# Mutations in a minibinder against a DUF86 domain-containing protein

The target is a DUF86 domain-containing protein from Campylobacterales.

Target sequence: MSNSLLCDKLQDILEAIEIVQNRTVSILTPDKFTDSDDGLVLFDSILMRLQTIGETLKSIEKSDSVFFAKFADSDIEGAIKLRDIISHHYADINPAIVFDICKNHLDQLKSKIQTMLNEACR

Starting binder sequence: MSEEEQEERYERYAAIFQRISKRLELLLRILPSFSPRELRLLYRWVKNFYRHISDPLAGDGNSEETRRILAEMRRFLQEAMERVQREIERRQ

Predicted structure:
Amino acid sequence: MSNSLLCDKLQDILEAIEIVQNRTVSILTPDKFTDSDDGLVLFDSILMRLQTIGETLKSIEKSDSVFFAKFADSDIEGAIKLRDIISHHYADINPAIVFDICKNHLDQLKSKIQTMLNEACR
Amino acid sequence: MSEEEQEERYERYAAIFQRISKRLELLLRILPSFSPRELRLLYRWVKNFYRHISDPLAGDGNSEETRRILAEMRRFLQEAMERVQREIERRQ
């Protein structure tokens, strides 16, 4: 994969993280994901983006393995594993787990993606 | 497979279909509010579900009832992909 495609994929991941963060800034409890139709729409939009983040990271691992190996860590591997969990458990994934990811884990992933962007988008 | 195991499999897929259809119909009702990038993400997401159920549908151990509900779920997901694609094309 060329550097421009790698850079595009990393930009897509960063944008997805930022959208999830922006849409959950006012969500204070996991019950908000399931207590209304609007909450369910928000929840599914978050799941969709979290799954896509992991899929895009897996794609980079396959196409740019040397680059990926430089940055692989528990944050990156966790995002890829989350993709698998969402794929298999979409209908019954625990909203509390998704809430915790949104509130407590996305900043670390975002920082890793920004570091990867700085190297790939030169 | 025992009759009890076949019924448990059917109930599991029926519950999955009910939950997925409700949630996707909520998203499909608001397609005009999605950005072009959001529409592409939704299309891929529905396509992944379509692929995910294809292996169980191909299995030889399914009862007629289980095959029927998996086929209905596959048809629903294909229609959902077409609705998203039509919205993408409308925005040309």

Every structure and outcome here comes from comparing computed models of the complex, and none is measured.

## Leu27Ile + Phe49Leu

The Leu27Ile + Phe49Leu variant's affinity is estimated to be far lower than that of the starting design. Originally, binder Leu27 rests against target Val41, and binder Phe49 against target Tyr90. The variant cannot be placed reliably on the target. Branching near the backbone at position 27 or losing the ring at position 49 could each spoil the fit, but their effects cannot be separated here.

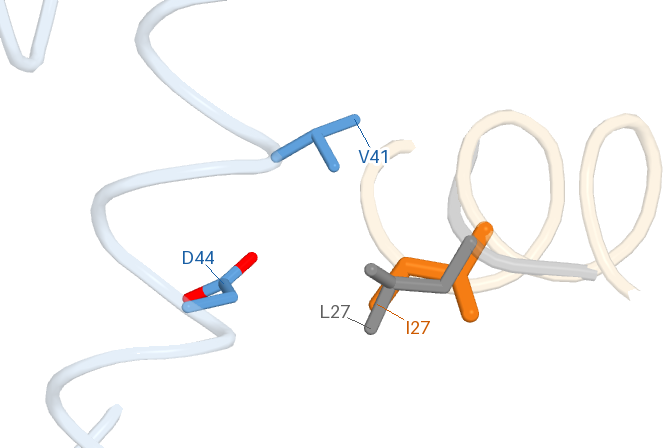
Leu27Ile is overlaid on the earlier pose near target Val41 and Asp44, with the old side chain gray, the new one orange and target residues blue. In every panel, a dashed line is a polar contact in that particular model; only those that persist from model to model count as bonds in the text.

## Leu26Met + Glu38Ser

If Leu26Met + Glu38Ser were introduced, binding would probably be severely compromised. Binder Leu26 lies against target Asp37 and Leu40, while binder Glu38 forms salt bridges with target Arg23 and Arg49. The variant's position on the target is uncertain. Serine cannot supply the negative charge, and methionine is more flexible than leucine, so either mutation may contribute.

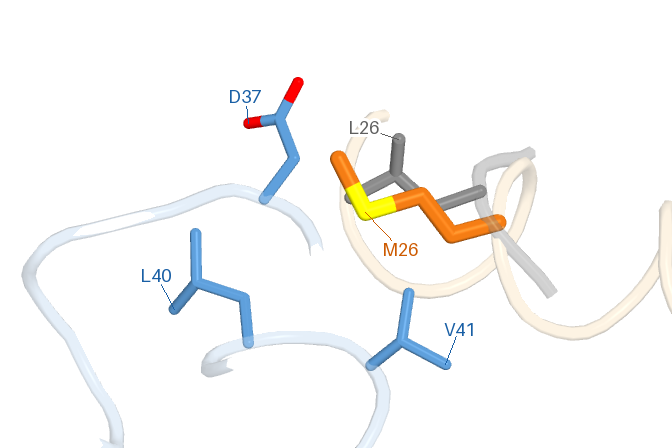
Leu26Met is shown with target Asp37, Leu40 and Val41.

## Arg23Ile

Against the starting design, Arg23Ile likely loses heavily on binding. Binder Arg23 lies along target Asp44 and Tyr90, forming a salt bridge with the first and a hydrogen bond to the backbone of the second. Isoleucine's side chain can make neither polar interaction, which plausibly explains why no dependable binding arrangement emerges.

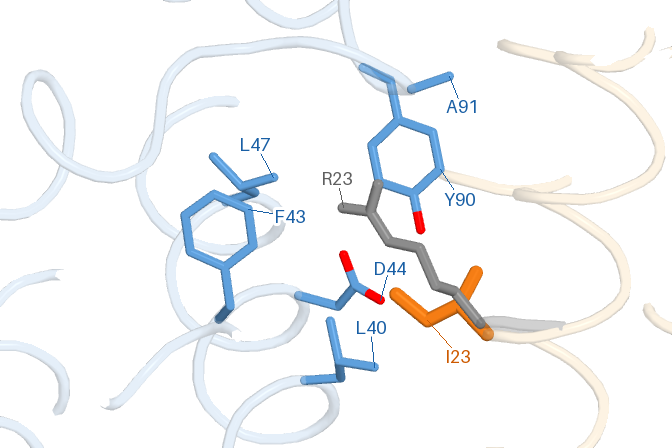
Arg23Ile is overlaid on the earlier pose among target Leu40, Phe43, Asp44 and Tyr90.

## Leu27Lys

The Leu27Lys variant is estimated to bind much more weakly than the starting design. The nonpolar contact between binder Leu27 and target Val41 gives way to an unresolved interface. Burying a charged amine beside valine would be costly, so this position appears to suit a hydrophobic side chain.

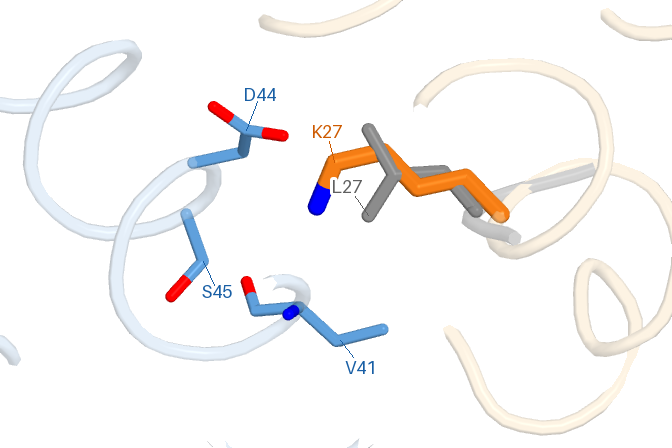
Leu27Lys is overlaid on the earlier pose near target Val41, Asp44 and Ser45.

## Arg37Asp + Leu41Glu

With Arg37Asp + Leu41Glu, binding would probably be weaker than in the starting design. Binder Arg37 pairs with target Asp12 and Glu15, and binder Leu41 nestles against target Met48, Arg49 and Thr52. The model gives no trustworthy placement for the variant. Aspartate would face like charges and glutamate would occupy a hydrophobic contact, and either could account for the loss.

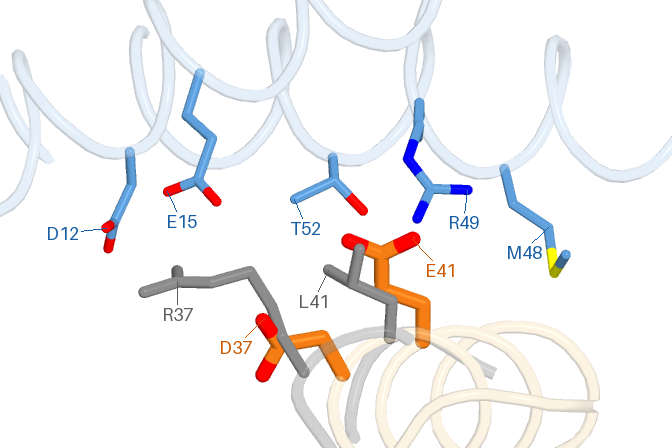
Arg37Asp and Leu41Glu are shown with target Asp12, Glu15, Met48, Arg49 and Thr52.

## Leu41Trp

Compared with the starting design, Leu41Trp likely loses by a wide margin on binding. The variant does not settle into a clear position. Tryptophan is hydrophobic but much bulkier than leucine, suggesting that the space beside target Met48, Arg49 and Thr52 selects for shape as well as nonpolar character.

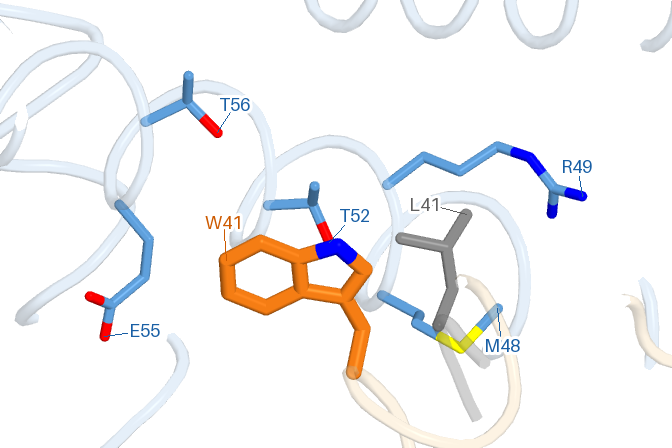
Leu41Trp is shown with target Met48, Arg49, Thr52, Glu55 and Thr56.

## His52Gln

The His52Gln variant's affinity is estimated to be close to that of the starting design, which is retained. Binder His52 touches target His88, whereas glutamine finds no lasting partner. Binder Arg19 also loses its hydrogen bond to the backbone of target Ala91, and binder Leu41 its contact with target Arg49. These particular interactions seem to contribute little.

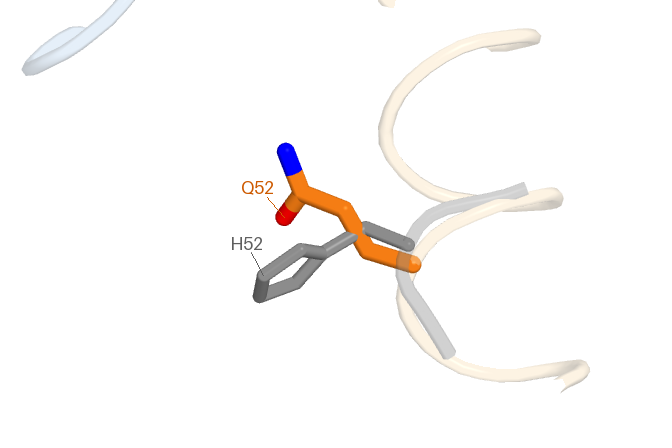
His52Gln is shown with the old binder overlaid on the new pose and no target residue near enough to draw.

## Leu41Lys

If Leu41Lys were made, binding would probably be badly impaired. Lysine would bring a positive charge next to target Arg49 and Met48, and the modelled complex becomes unreliable. Together with the tryptophan and glutamate variants, this suggests that binder position 41 needs an uncharged side chain of moderate size.

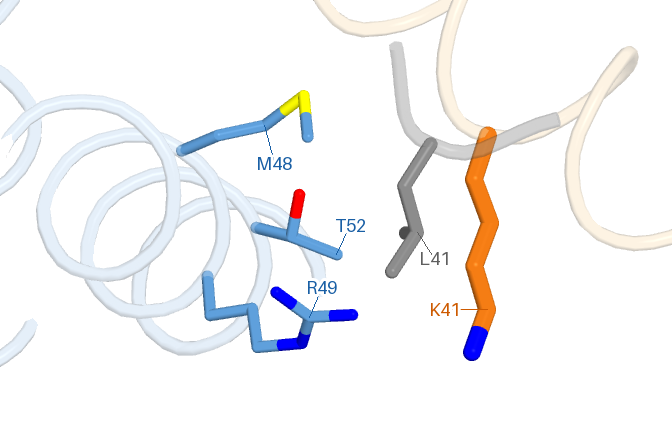
Leu41Lys is shown with target Met48, Arg49 and Thr52.

## Glu38Asp

Against the starting design, Glu38Asp likely wins on binding, and it becomes the best design so far. Binder Glu38 reaches both target Arg23 and Arg49, while the shorter aspartate pairs only with Arg49. Elsewhere, binder Trp45 gains contact with target Leu47. A shorter acid may let the helix seat better, although the contacts do not fully explain the gain.

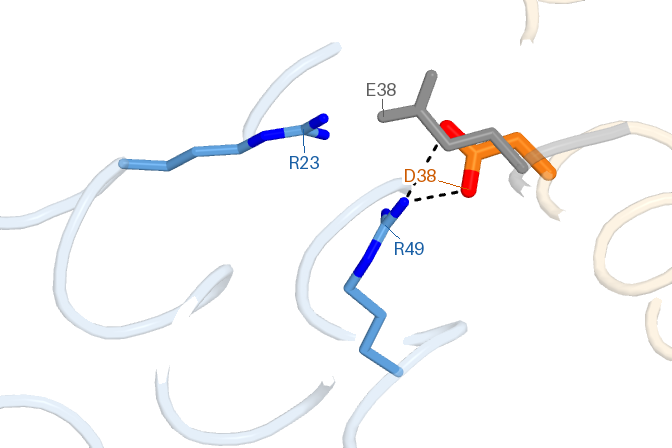
Glu38Asp is shown with target Arg23 and Arg49.

## Leu27Phe + Phe49Ala

The Leu27Phe + Phe49Ala variant's affinity is estimated to be far below that of the best design so far. In that design, binder Leu27 meets target Val41 and Asp44, and binder Phe49 meets target Tyr90. No convincing arrangement is found for the variant. Crowding at position 27, a gap at position 49, or both may be responsible.

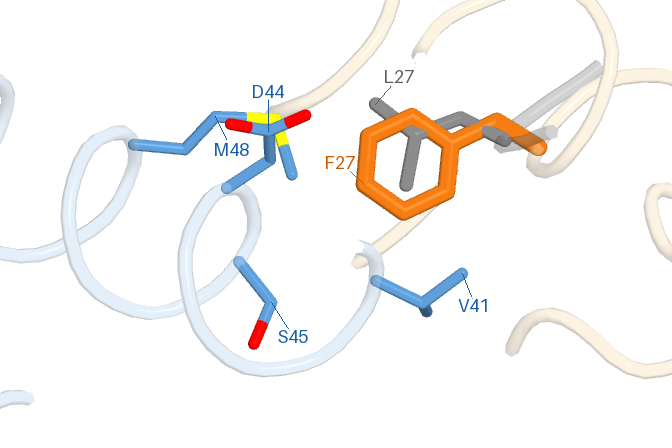
Leu27Phe is shown with target Val41, Asp44, Ser45 and Met48.

## Leu42Ala

Were Leu42Ala made in the best design so far, binding would probably be compromised. Binder Leu42 presses against target Met48, which alanine only grazes. Binder Leu27 also loses target Val41 and Asp44, and binder Arg37 loses its salt bridge with target Asp12. New hydrogen bonds, from binder Asn48 to target Gln51 and binder His52 to the backbone of target Ser87, apparently cannot offset these losses.

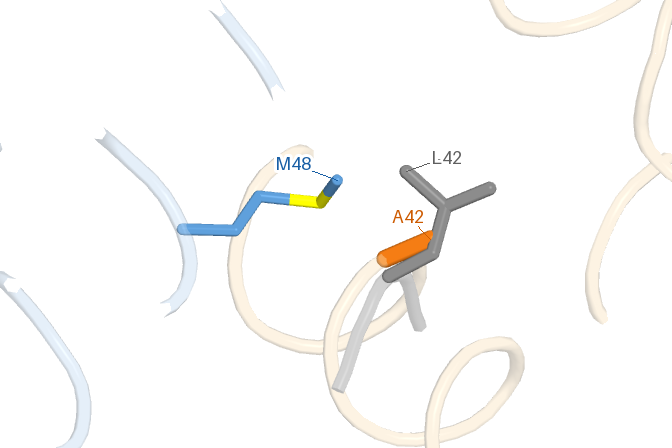
Leu42Ala is shown with target Met48.

## Trp45Phe

Against the best design so far, Trp45Phe likely wins on binding by a large margin, and it is carried forward with Glu38Asp. Binder Trp45 contacts target Leu47, Met48, Gln51, Ile86 and Tyr90. Phenylalanine keeps all but the polar Gln51, which now forms a hydrogen bond with binder Asn48, while binder His52 loses contact with target Ser87. The smaller, wholly nonpolar ring probably fits this hydrophobic pocket better. The Asn48 bond alone seems insufficient, since it also appears with Leu42Ala.

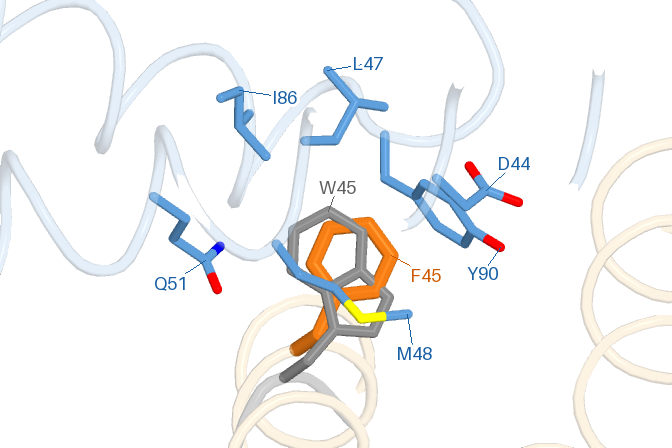
Trp45Phe is shown among target Leu47, Met48, Gln51, Ile86 and Tyr90.

## Arg12Tyr + Leu42Phe

The Arg12Tyr + Leu42Phe variant's affinity is estimated to be higher than that of the best design so far, and both mutations are kept. Binder Arg12 has no stable partner, whereas tyrosine forms a hydrogen bond with target Asp92. Binder Phe42 preserves leucine's contact with target Met48, and aromatic rings often pair well with methionine. Binder Ile16 also gains contact with target Asp92, and binder Asn48 a hydrogen bond to target Arg83. Neither mutation can be credited alone.

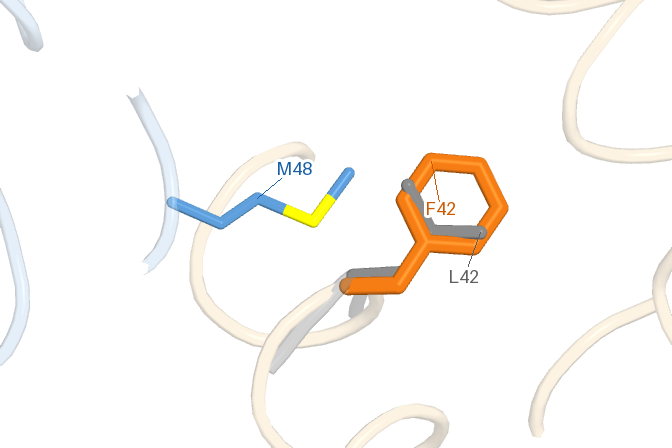
Leu42Phe is shown with target Met48.

## Leu26Val + Phe49Ala

If Leu26Val + Phe49Ala were added to the best design so far, binding would probably fall sharply. Binder Val26 still touches target Asp37 but no longer Leu40, and binder Ala49 loses target Tyr90. Contacts from binder Lys22, Arg23 and Leu27 to target Leu40, Asp44 and Met48, respectively, also disappear. Binder Ile30 gains target Val41, and binder His52 gains a hydrogen bond to target His88. Shrinking both side chains presumably loosens the interface, though each one's share is unknown.

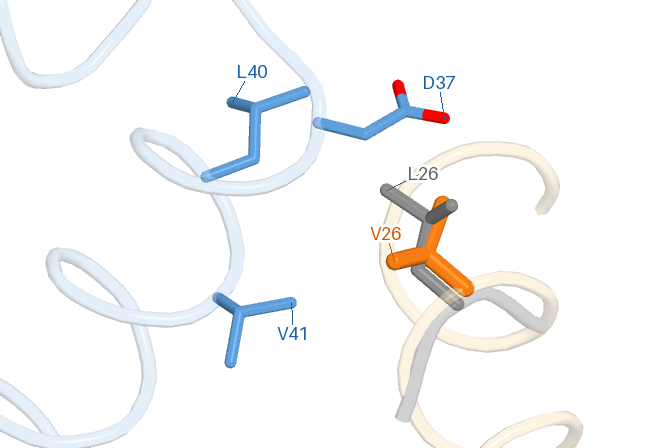
Leu26Val is shown with target Asp37, Leu40 and Val41.

## His52Tyr

Against the best design so far, His52Tyr likely ties on binding, and it is not adopted. Binder His52 here both touches target His88 and forms a hydrogen bond to its backbone. Tyrosine keeps only the surface contact, and binder Lys22 loses target Leu40. As with glutamine, the position appears tolerant.

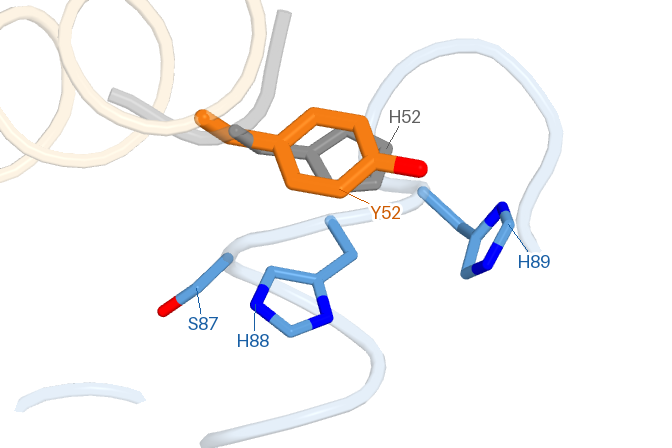
His52Tyr is shown with target Ser87, His88 and His89.

## Arg23Lys

The Arg23Lys variant is estimated to have much lower affinity than the best design so far. At binder position 23, lysine retains the salt bridge with target Asp44 and contact with Tyr90. It loses arginine's hydrogen bond to the Tyr90 backbone and its snug fit against target Leu40, Phe43 and Asp44.

Binder Lys22 also parts from target Asp37 and Leu40, and binder Asn48 from target Arg83, although binder Phe45 gains target Gln51. Alongside Arg23Ile, this suggests that charge is not enough: the site favors arginine's flat guanidinium group, which can donate hydrogen bonds in several directions.

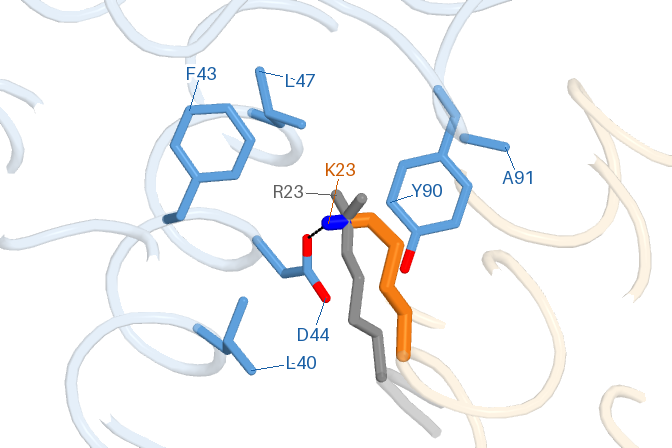
Arg23Lys is shown among target Leu40, Phe43, Asp44 and Tyr90.

## Arg19Thr

If Arg19Thr were made, binding would probably be about unchanged, so the best design so far stands. Binder Arg19 forms a hydrogen bond to the backbone of target Ala91, while threonine simply leans against that residue. Either the bond is worth little or the new contact replaces it.

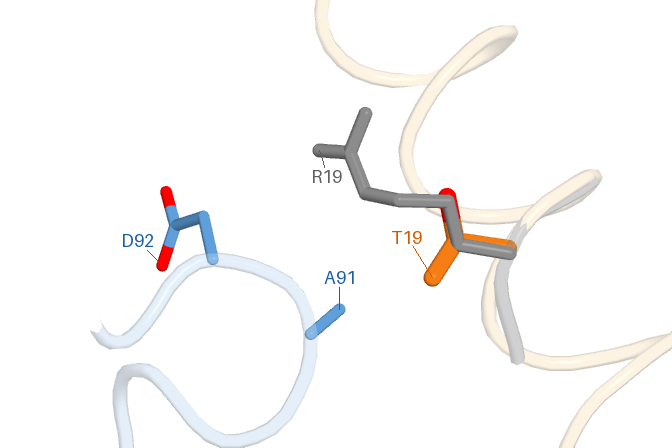
Arg19Thr is shown with target Ala91 and Asp92.

## His52Tyr + Glu89Asp

Against the best design so far, His52Tyr + Glu89Asp likely draws level on binding, and neither mutation is kept. Binder Tyr52 again touches target His88 without histidine's backbone hydrogen bond. Binder position 89, in the third helix, makes no persistent target contact with either acid, consistent with a result like that of His52Tyr alone.

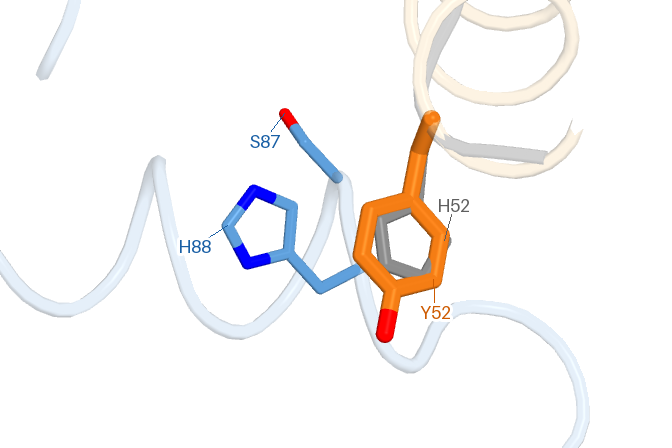
His52Tyr is shown with target Ser87 and His88.

## The resulting design

The best design overall carries Arg12Tyr + Glu38Asp + Leu42Phe + Trp45Phe. It is predicted to bind far better than the starting design, with a confidently modelled interface.

Final binder sequence: MSEEEQEERYEYYAAIFQRISKRLELLLRILPSFSPRDLRLFYRFVKNFYRHISDPLAGDGNSEETRRILAEMRRFLQEAMERVQREIERRQ

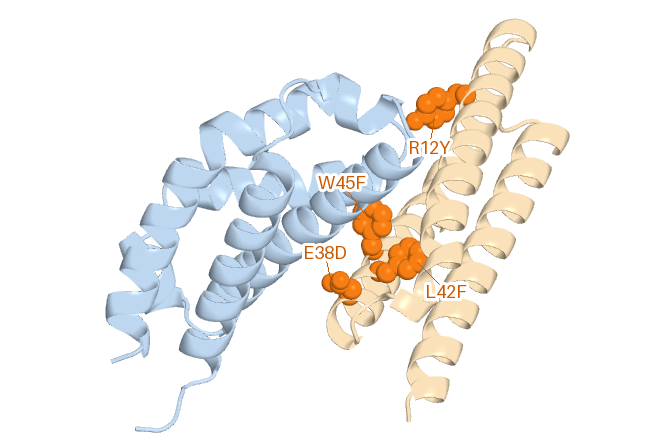
The whole final complex is shown with the target pale blue, the binder pale orange and side chains that differ from the start as orange spheres.

## What the target wants from a binder

The predictions favor a close-fitting hydrophobic center. Binder position 45 does better with phenylalanine than tryptophan against target Leu47, Met48, Ile86 and Tyr90. Position 41 suits leucine beside target Arg49 and Thr52, position 27 suits leucine beside target Val41, and position 42 needs a substantial nonpolar side chain against target Met48. Binder Leu26 and Phe49 look worth preserving, although they are only changed alongside other residues.

Among polar contacts, the predictions favor arginine at binder position 23, linking target Asp44 to the Tyr90 backbone, and aspartate at position 38, facing target Arg49. With less direct evidence, they support binder Arg37 near target Asp12 and binder Tyr12 near target Asp92. Binder positions 19, 52 and 89 tolerate the replacements tried.

The changes to avoid, on these predictions, are replacing binder Arg23 even with lysine, placing charge at position 27 or 41, overfilling position 41, and trimming position 42 to alanine.